# An antibody Fv against a DUF4224 protein from Rhodobacterales

The binder covered a short, largely helical and arginine-rich surface of a DUF4224 domain-containing protein from Rhodobacterales. Every structure and every change in binding described here came from computation, not from experiment.

Target: MQMTKTHNELQNLAMRERAMAVSEREWKHRLRGYGYAIKDTSEGRVLTSIRNNTELCPLPGLLA

Starting Fv: VH: EVQLQQSGPELVKPGASVKMSCKASGYTFTDDSINWVKQSHGKSLEWIGRIHPEKDKAFYNQKFKGKATLTVDKSSRTAHMELRSLTSADSALYFCVRYDYESGSIDSYWGQGTTVTVSS VL: DILLTQSPAILSVSPGERVSFSCRASQSVALLLHWYQQRTNGSPRLVIKYVDELDSGIPSRFSGSGSGTDFTLSINSVESEDIADYYCQQDFSFVVTFGGGTKLEIK

Backbone model:
Amino acid sequence: MQMTKTHNELQNLAMRERAMAVSEREWKHRLRGYGYAIKDTSEGRVLTSIRNNTELCPLPGLLA
Amino acid sequence: EVQLQQSGPELVKPGASVKMSCKASGYTFTDDSINWVKQSHGKSLEWIGRIHPEKDKAFYNQKFKGKATLTVDKSSRTAHMELRSLTSADSALYFCVRYDYESGSIDSYWGQGTTVTVSS
Amino acid sequence: DILLTQSPAILSVSPGERVSFSCRASQSVALLLHWYQQRTNGSPRLVIKYVDELDSGIPSRFSGSGSGTDFTLSINSVESEDIADYYCQQDFSFVVTFGGGTKLEIK
């Protein structure tokens, strides 16, 4: 049940990691440490699980 | 081809300071931080800190605060590390390292190292 | 700081043998655990990244495994060019740390 986190919890994790990273490239690297990636879609950026390529939550434009 | 070319070996006396350089080529210097790593007598590796050229902001291992100062010169694509108040414990091989995070993955590029020998 | 403990200190094997290097973290480093090779008089070179991903140009005889706090680097058929020191490194925490290293020798 590693996918029991709410959209809010995942967005907060991504935001916290972005604040610690000095660049978007470093941010993506750190998210990979949790098993997450960022995917660009026609509707905006989403956080995905690398394990199964599942969309987990949208990422706010400020994070993009 | 990405290259990090470090300055030559230093033989210095206790109490002095030394400043070494790391000249980068083959990539956009402002994309990634330059990290510094100390290797004592061919064994233990210790991360000293990093500096991001675009932000011109350094982050340090607490162990090395007050010992090391990291700076960058964007116009010459060169990072510098100054070590102050040298003692024999500072004798080591010092590497500069670029971690490249492009494509959501990591690659590492290491300089050849600068040997510092502190001798009375 | 997250302590990385490598064992054994020295591995001595014959060419063609399988060898495994152990790295244990004092707390979870998630997937931010990487392995480096350092030959005599050389700079460290990335071999395995994110626990189990082979870096570009690294022979397929190298592999990595593990999770959380226990990690392994393996070479399934050791060649003479693999003589080197091997280090694990984590960058999960703010302070990057390395293991103490394991020396690979060929009999």
């Amino acid at each position: 049940m590693q996918m029991t986190k709410t959209h809010n919890e995942l967005q907060n994790l991504a935001m916290r990691e972005r604040a610690m990273a000095v660049s978007e490239r470093e941010w993506k690297h750190r998210l990979r440490g949790y098993g997450y990636a960022i995917k660009d879609t026609s509707e905006g950026r989403v956080l995905t699980s690398i394990r199964n390529n599942t969309e987990l939550c949208p990422l706010p434009g400020l994070l993009a | 081809e990405v290259q990090l070319q470090q300055s030559g070996p230093e033989l210095v006396k206790p109490g002095a300071s030394v400043k070494m350089s790391c000249k980068a080529s083959g990539y956009t210097f402002t994309d990634d931080s330059i990290n510094w790593v100390k290797q004592s007598h061919g064994k233990s590796l210790e991360w000293i800190g990093r500096i991001h050229p675009e932000k011109d902001k350094a982050f340090y291992n607490q162990k090395f605060k007050g010992k090391a100062t990291l700076t960058v010169d964007k116009s010459s694509r060169t990072a510098h590390m100054e070590l102050r108040s040298l003692t024999s414990a500072d004798s080591a091989l010092y590497f500069c390292v670029r971690y490249d995070y492009e494509s959501g993955s990591i690659d590492s590029y290491w300089g050849q190292g600068t040997t510092v020998t502190v001798s009375s | 700081d997250i302590l990385l403990t490598q064992s054994p200190a020295i591995l001595s094997v014959s060419p063609g043998e399988r060898v495994s290097f152990s790295c244990r973290a004092s707390q979870s480093v998630a997937l931010l655990l990487h392995w480096y090779q350092q030959r005599t008089n050389g700079s460290p070179r990335l071999v395995i990244k994110y626990v189990d991903e082979l870096d570009s140009g690294i022979p397929s005889r190298f592999s990595g495994s593990g999770s959380g706090t226990d990690f392994t680097l393996s070479i399934n058929s050791v060649e003479s060019e693999d003589i080197a020191d091997y280090y694990c490194q984590q960058d999960f925490s703010f302070v990057v740390t390395f293991g103490g290293g394991t020396k690979l020798e060929i009999k």

On the target, the site ran from V22 and S23 in a loop, through helical residues R25 to Y34, to G35. The heavy chain mainly faced its first half and the light chain its second. Antibody numbering is sequential along each chain. Each mutant was built on the incumbent, the best design so far, and compared with it.

## 1. Heavy-chain D31→S and Y101→R

D31 formed a salt bridge with target R25, while Y101, in CDR-H3, lay against target R25, E26 and H29. Together the substitutions were predicted to be very harmful. S31 only grazed R25, and R101 lost touch with E26. Removing an acid and adding a base beside an arginine may have been costly, though the two effects could not be separated.

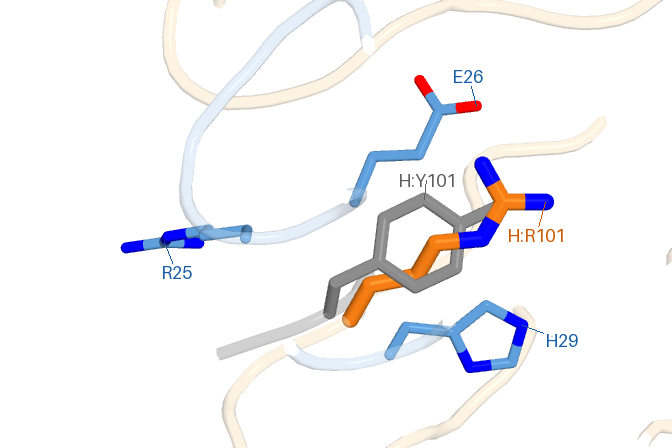
Heavy-chain Y101→R near target R25, E26 and H29, with the old side chain gray, the new one orange and target residues blue. Throughout, dashed lines are the polar contacts of just the one model drawn; the description keeps to bonds found in a majority of the models.

## 2. Light-chain D91→N

D91, in CDR-L3, hydrogen-bonded to target H29 and, through a backbone interaction, to R30. The amide was predicted to do great harm. The complex could not be modelled reliably, but asparagine's similar size suggested that the carboxylate itself mattered.

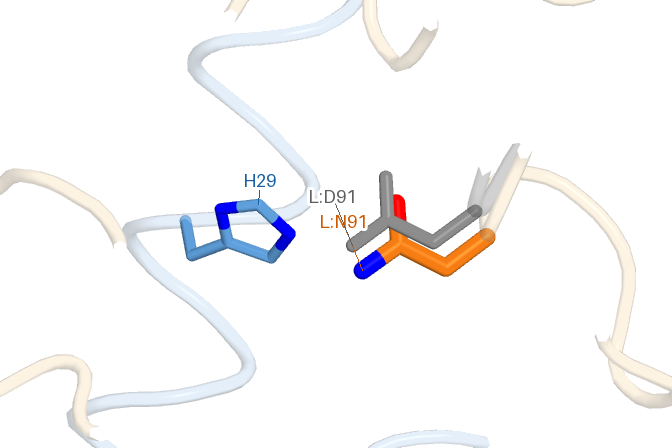
Light-chain D91→N beside target H29.

## 3. Heavy-chain D32→E and light-chain L31→I

D32 paired with target R25; L31 rested against target G33 and shared a backbone hydrogen bond with it. The prediction for this mutant was harmful. E32 exchanged R25 for a hydrogen bond to S23, approaching the like-charged E26, and heavy-chain D100 also lost its bridge to R25. I31 touched R32 and G33 without the backbone bond. Either substitution could have been responsible.

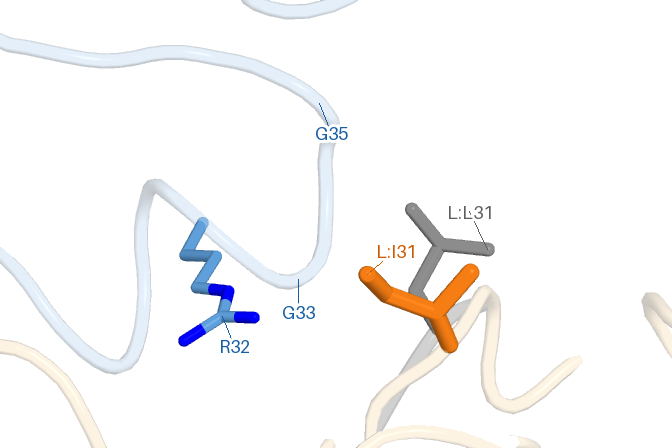
Light-chain L31→I with target R32, G33 and G35.

## 4. Heavy-chain D32→Y and I106→K

D32 bridged to target R25, and I106 leaned on target H29. This pair was predicted to be harmful. Y32 and K106 still touched those respective partners, but the salt bridges from D32 and heavy-chain D100 were gone. Making the binder more positive probably suited this basic surface poorly.

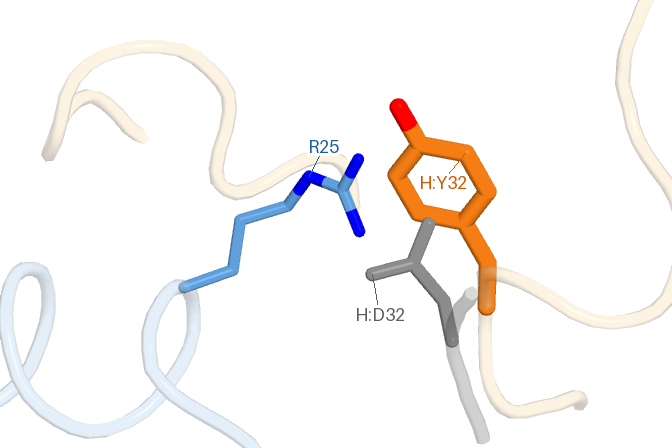
Heavy-chain D32→Y beside target R25.

## 5. Heavy-chain D32→T

Here the aspartate pairing with target R25 was replaced alone. The substitution came out as harmful in the prediction. T32 found no lasting partner, and heavy-chain F59 left target V22. Since glutamate and tyrosine had also lost the salt bridge, a short acid seemed the best fit.

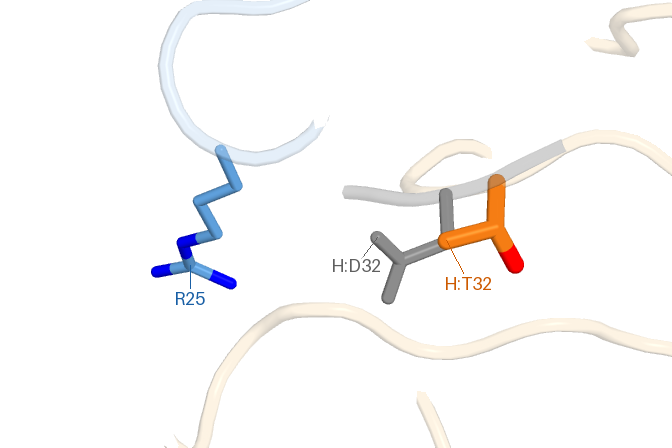
Heavy-chain D32→T near target R25.

## 6. Light-chain Y50→H

Y50, in CDR-L2, hydrogen-bonded to target H29 and lay against both H29 and R32. Histidine was predicted to be severely harmful. No dependable binding arrangement emerged, so any explanation, such as the smaller ring falling short, remained a guess.

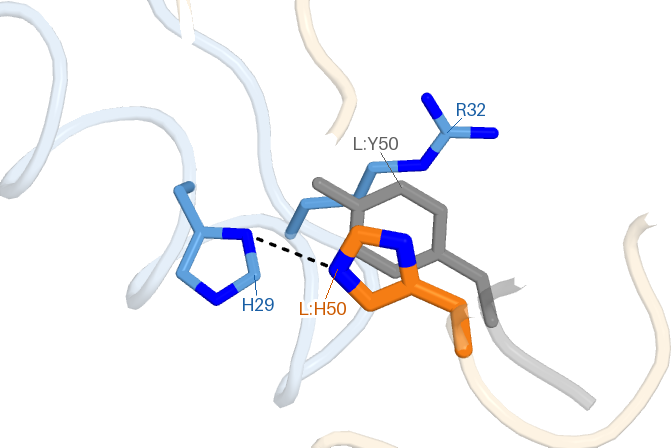
Light-chain Y50→H with target H29 and R32.

## 7. Light-chain L32→F

L32, in CDR-L1, touched target G33. Phenylalanine was predicted to be helpful, and this mutant became the incumbent. F32 reached R30 and Y34 as well, and light-chain Y50 gained contact with G33. Glycine leaves room on a helix surface, which the broad ring probably filled better. That apparently outweighed losing the heavy-chain contacts of R50, F59 and G104 with target E26, V22 and R32, respectively.

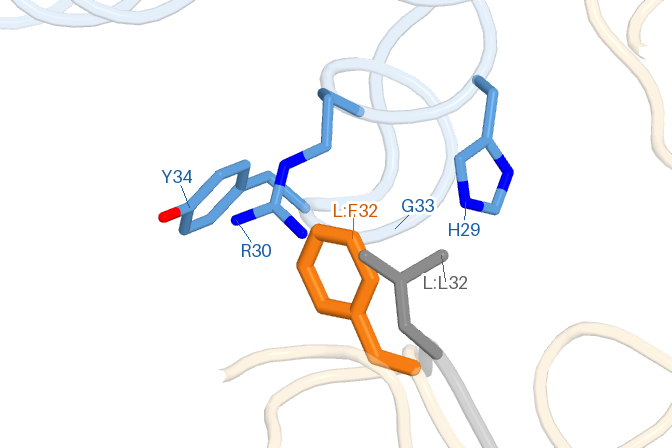
Light-chain L32→F among target H29, R30, G33 and Y34.

## 8. Heavy-chain D100→Y

D100, in CDR-H3, was salt-bridged to target R25. Tyrosine was predicted to be harmless but no improvement, so the incumbent stayed. Y100 merely brushed R25, and heavy-chain D31 lost its bridge too. In possible compensation, heavy-chain Y101 and G104 gained backbone hydrogen bonds to R25 and R32, and heavy-chain R98 no longer crowded R25 with its positive charge.

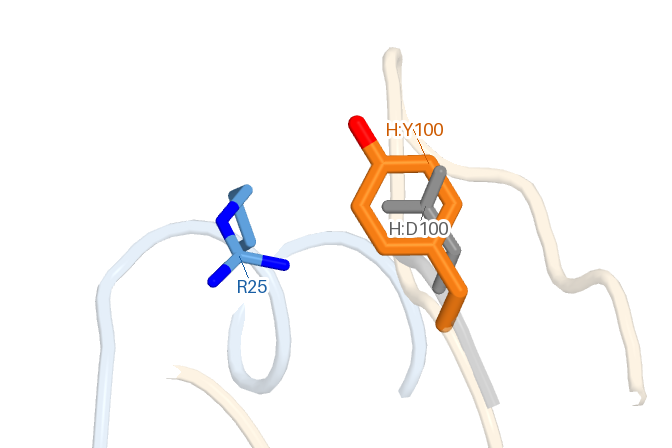
Heavy-chain D100→Y beside target R25.

## 9. Light-chain F32→L and D91→T

F32 covered target R30, G33 and Y34, while D91 hydrogen-bonded to target H29 and R30. The predicted effect was very harmful. L32 touched only H29 and G33, giving up the ring's wider coverage. T91 kept the hydrogen bonds, so any share it had in the damage may have come from the missing charge.

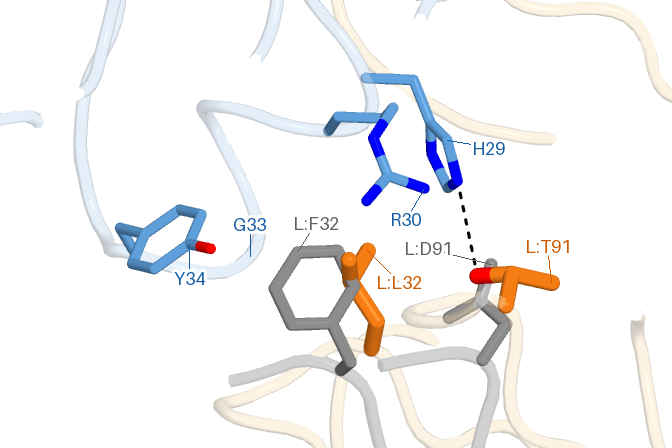
Light-chain F32→L and D91→T with target H29, R30, G33 and Y34.

## 10. Heavy-chain E102→D and light-chain F32→Y

E102 just skimmed target R25; F32 sat against target R30, G33 and Y34. Chemically modest as they were, the substitutions were predicted to be highly harmful. The binder could not be placed with confidence. The added hydroxyl may have found no room, but the shortened acid could not be excluded as the cause.

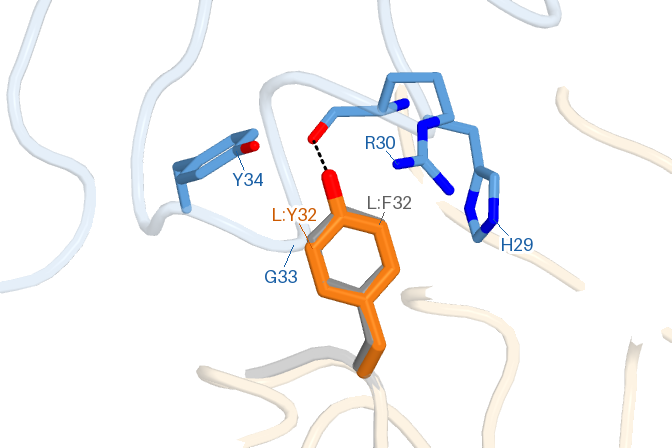
Light-chain F32→Y near target H29, R30, G33 and Y34.

## 11. Light-chain Y50→Q

In the incumbent, Y50 touched target H29, R32 and G33 and hydrogen-bonded to H29. Glutamine was predicted to be strongly harmful. Q50 hydrogen-bonded to R32 instead and abandoned H29 and G33, suggesting that a flexible polar chain could not replace the ring's surface.

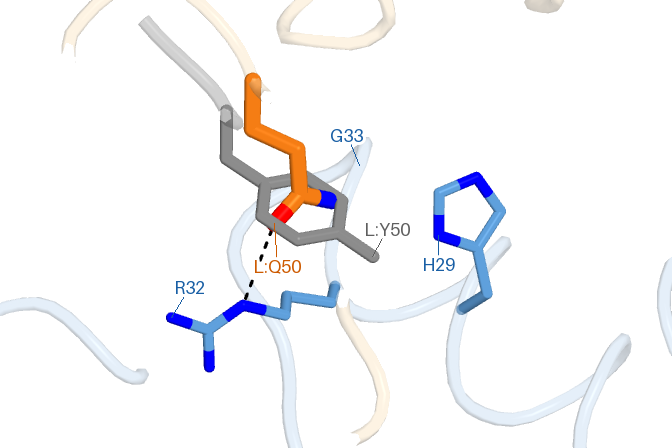
Light-chain Y50→Q with target H29, R32 and G33.

## 12. Heavy-chain D31→H

D31 lay against target R25 and paired with its charge. The substitution was predicted to be harmless, with no gain to carry forward. H31 hardly met R25, and heavy-chain D100 lost its bridge, although heavy-chain R98 also moved clear of R25. This tolerance hinted that Y101→R had been the larger problem in the first mutant.

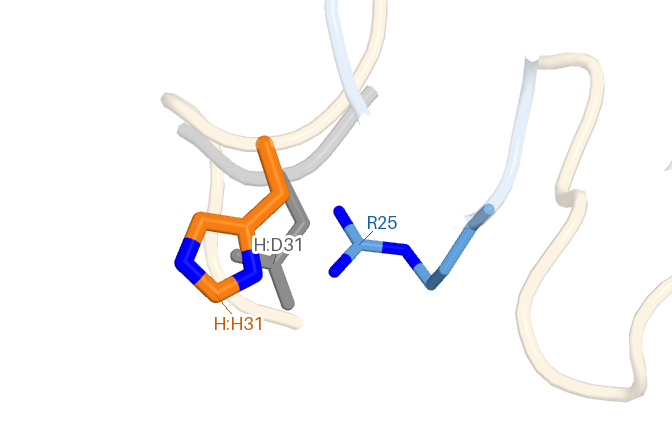
Heavy-chain D31→H beside target R25.

## 13. Heavy-chain E102→N

E102 had only a glancing contact with target R25. Asparagine was harmless by prediction, and the incumbent stood. N102 was equally peripheral, which probably explained why the charge made little difference.

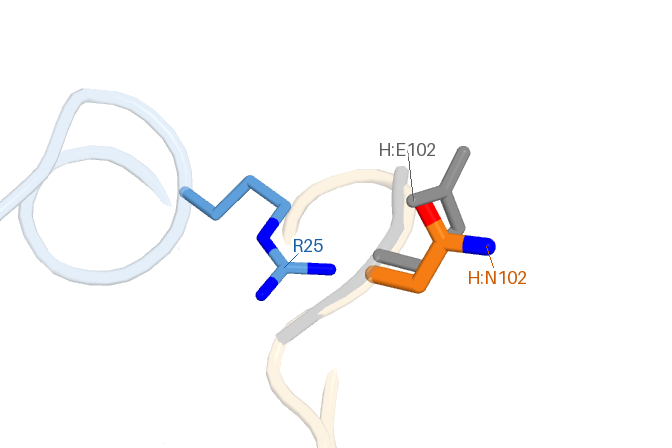
Heavy-chain E102→N near target R25.

## 14. Light-chain Y50→H

Histidine again replaced the tyrosine spanning target H29, R32 and G33, now with light-chain F32 present. It was predicted to be very harmful here too. H50 touched H29 and R32 but lost G33 and the hydrogen bond to H29, consistent with insufficient reach.

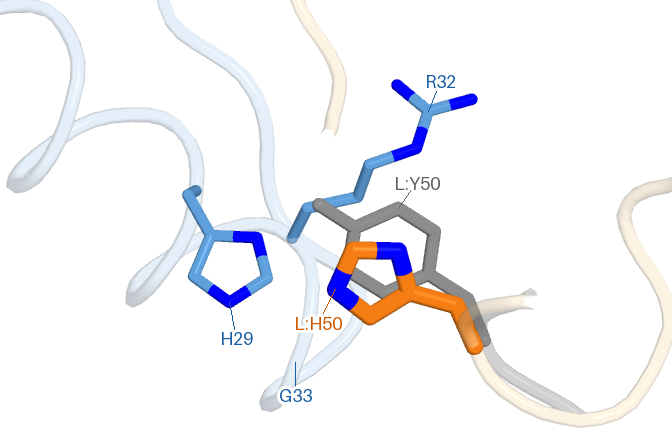
Light-chain Y50→H with target H29, R32 and G33.

## 15. Heavy-chain Y101→R and light-chain Y50→H

These tyrosines both contacted target H29, with Y101 also touching R25 and E26, and Y50 touching R32 and G33. Severe harm was predicted, and no trustworthy complex was obtained. Y50→H had been damaging enough alone, so little was learned about the arginine.

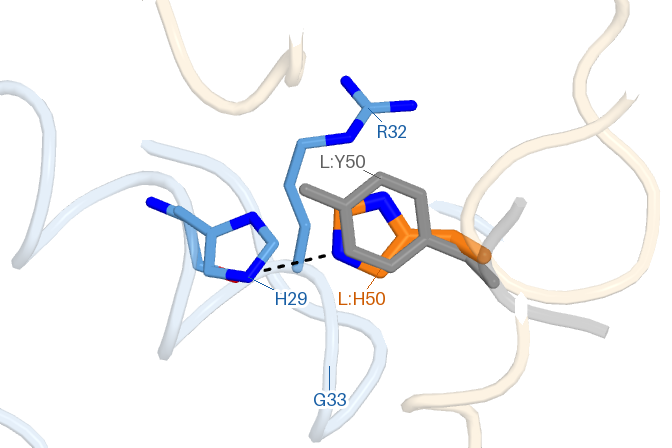
Light-chain Y50→H near target H29, R32 and G33.

## 16. Light-chain Y50→L

Leucine replaced the ring that hydrogen-bonded to target H29 and covered R32 and G33. It was predicted to be harmful, though less so than histidine or glutamine. L50 kept contact with H29 and R32 but lost G33 and the hydrogen bond, and heavy-chain D100 let go of target R25. Nonpolar bulk perhaps did part of tyrosine's job.

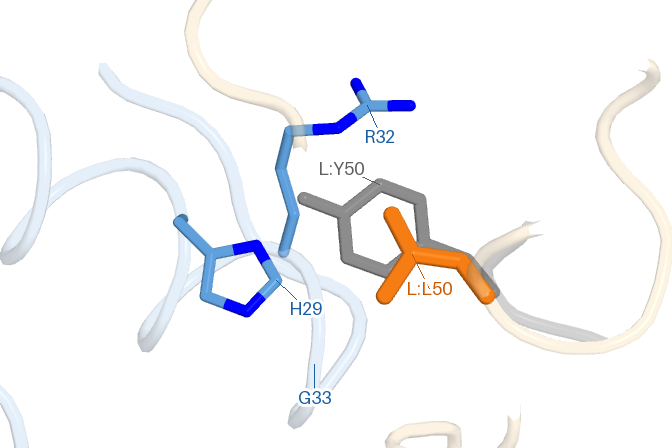
Light-chain Y50→L with target H29, R32 and G33.

## 17. Heavy-chain Y101→F and S103→D

Y101 rested on target R25, E26 and H29, whereas S103 had no consistent partner. The pair was predicted to be helpful and became the incumbent. F101 kept the same contacts and D103 made no stable ones, so contacts did not explain the gain. Shedding an unneeded hydroxyl or adding negative charge near a basic target might have contributed.

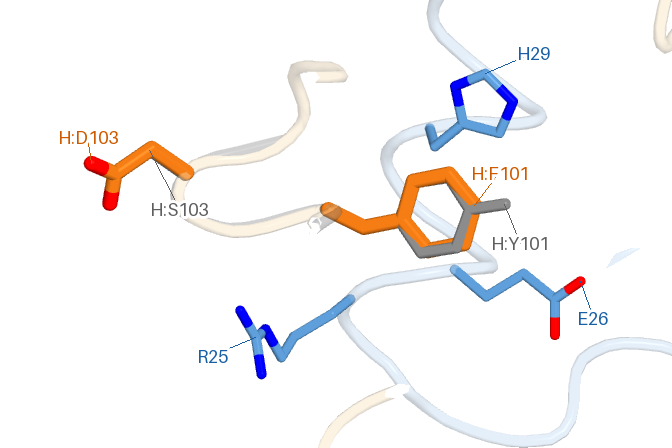
Heavy-chain Y101→F and S103→D with target R25, E26 and H29.

## The best design and what the target wants

The best design carried light-chain L32→F with heavy-chain Y101→F and S103→D. It was predicted to bind far better than the starting Fv, with a confidently modelled interface.

Final Fv: VH: EVQLQQSGPELVKPGASVKMSCKASGYTFTDDSINWVKQSHGKSLEWIGRIHPEKDKAFYNQKFKGKATLTVDKSSRTAHMELRSLTSADSALYFCVRYDFEDGSIDSYWGQGTTVTVSS VL: DILLTQSPAILSVSPGERVSFSCRASQSVALFLHWYQQRTNGSPRLVIKYVDELDSGIPSRFSGSGSGTDFTLSINSVESEDIADYYCQQDFSFVVTFGGGTKLEIK

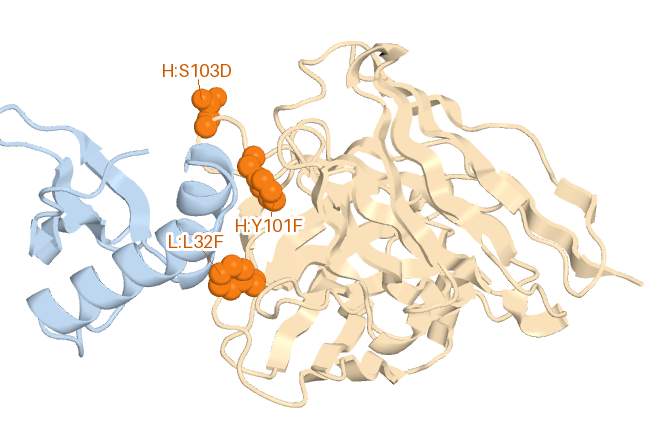
The final complex, with the target pale blue, the binder pale orange and side chains that differ from the start as orange spheres.

The predictions favored aromatic rings along the target helix: light-chain F32 over R30, G33 and Y34, light-chain Y50 over H29, R32 and G33, and heavy-chain F101 over R25, E26 and H29, although the last was tested only alongside D103. They also favored aspartate at light-chain 91, facing H29 and R30, and at heavy-chain 32, facing R25. Heavy-chain D31, D100 and E102 each tolerated a replacement, so not every acid near R25 seemed necessary.

The changes to avoid, by these predictions, were smaller side chains at light-chain 50 or 32 and replacement of either key aspartate. Added positive charge at heavy-chain 101 or 106 and tyrosine at light-chain 32 also looked unfavorable, but appeared only in combination with other substitutions.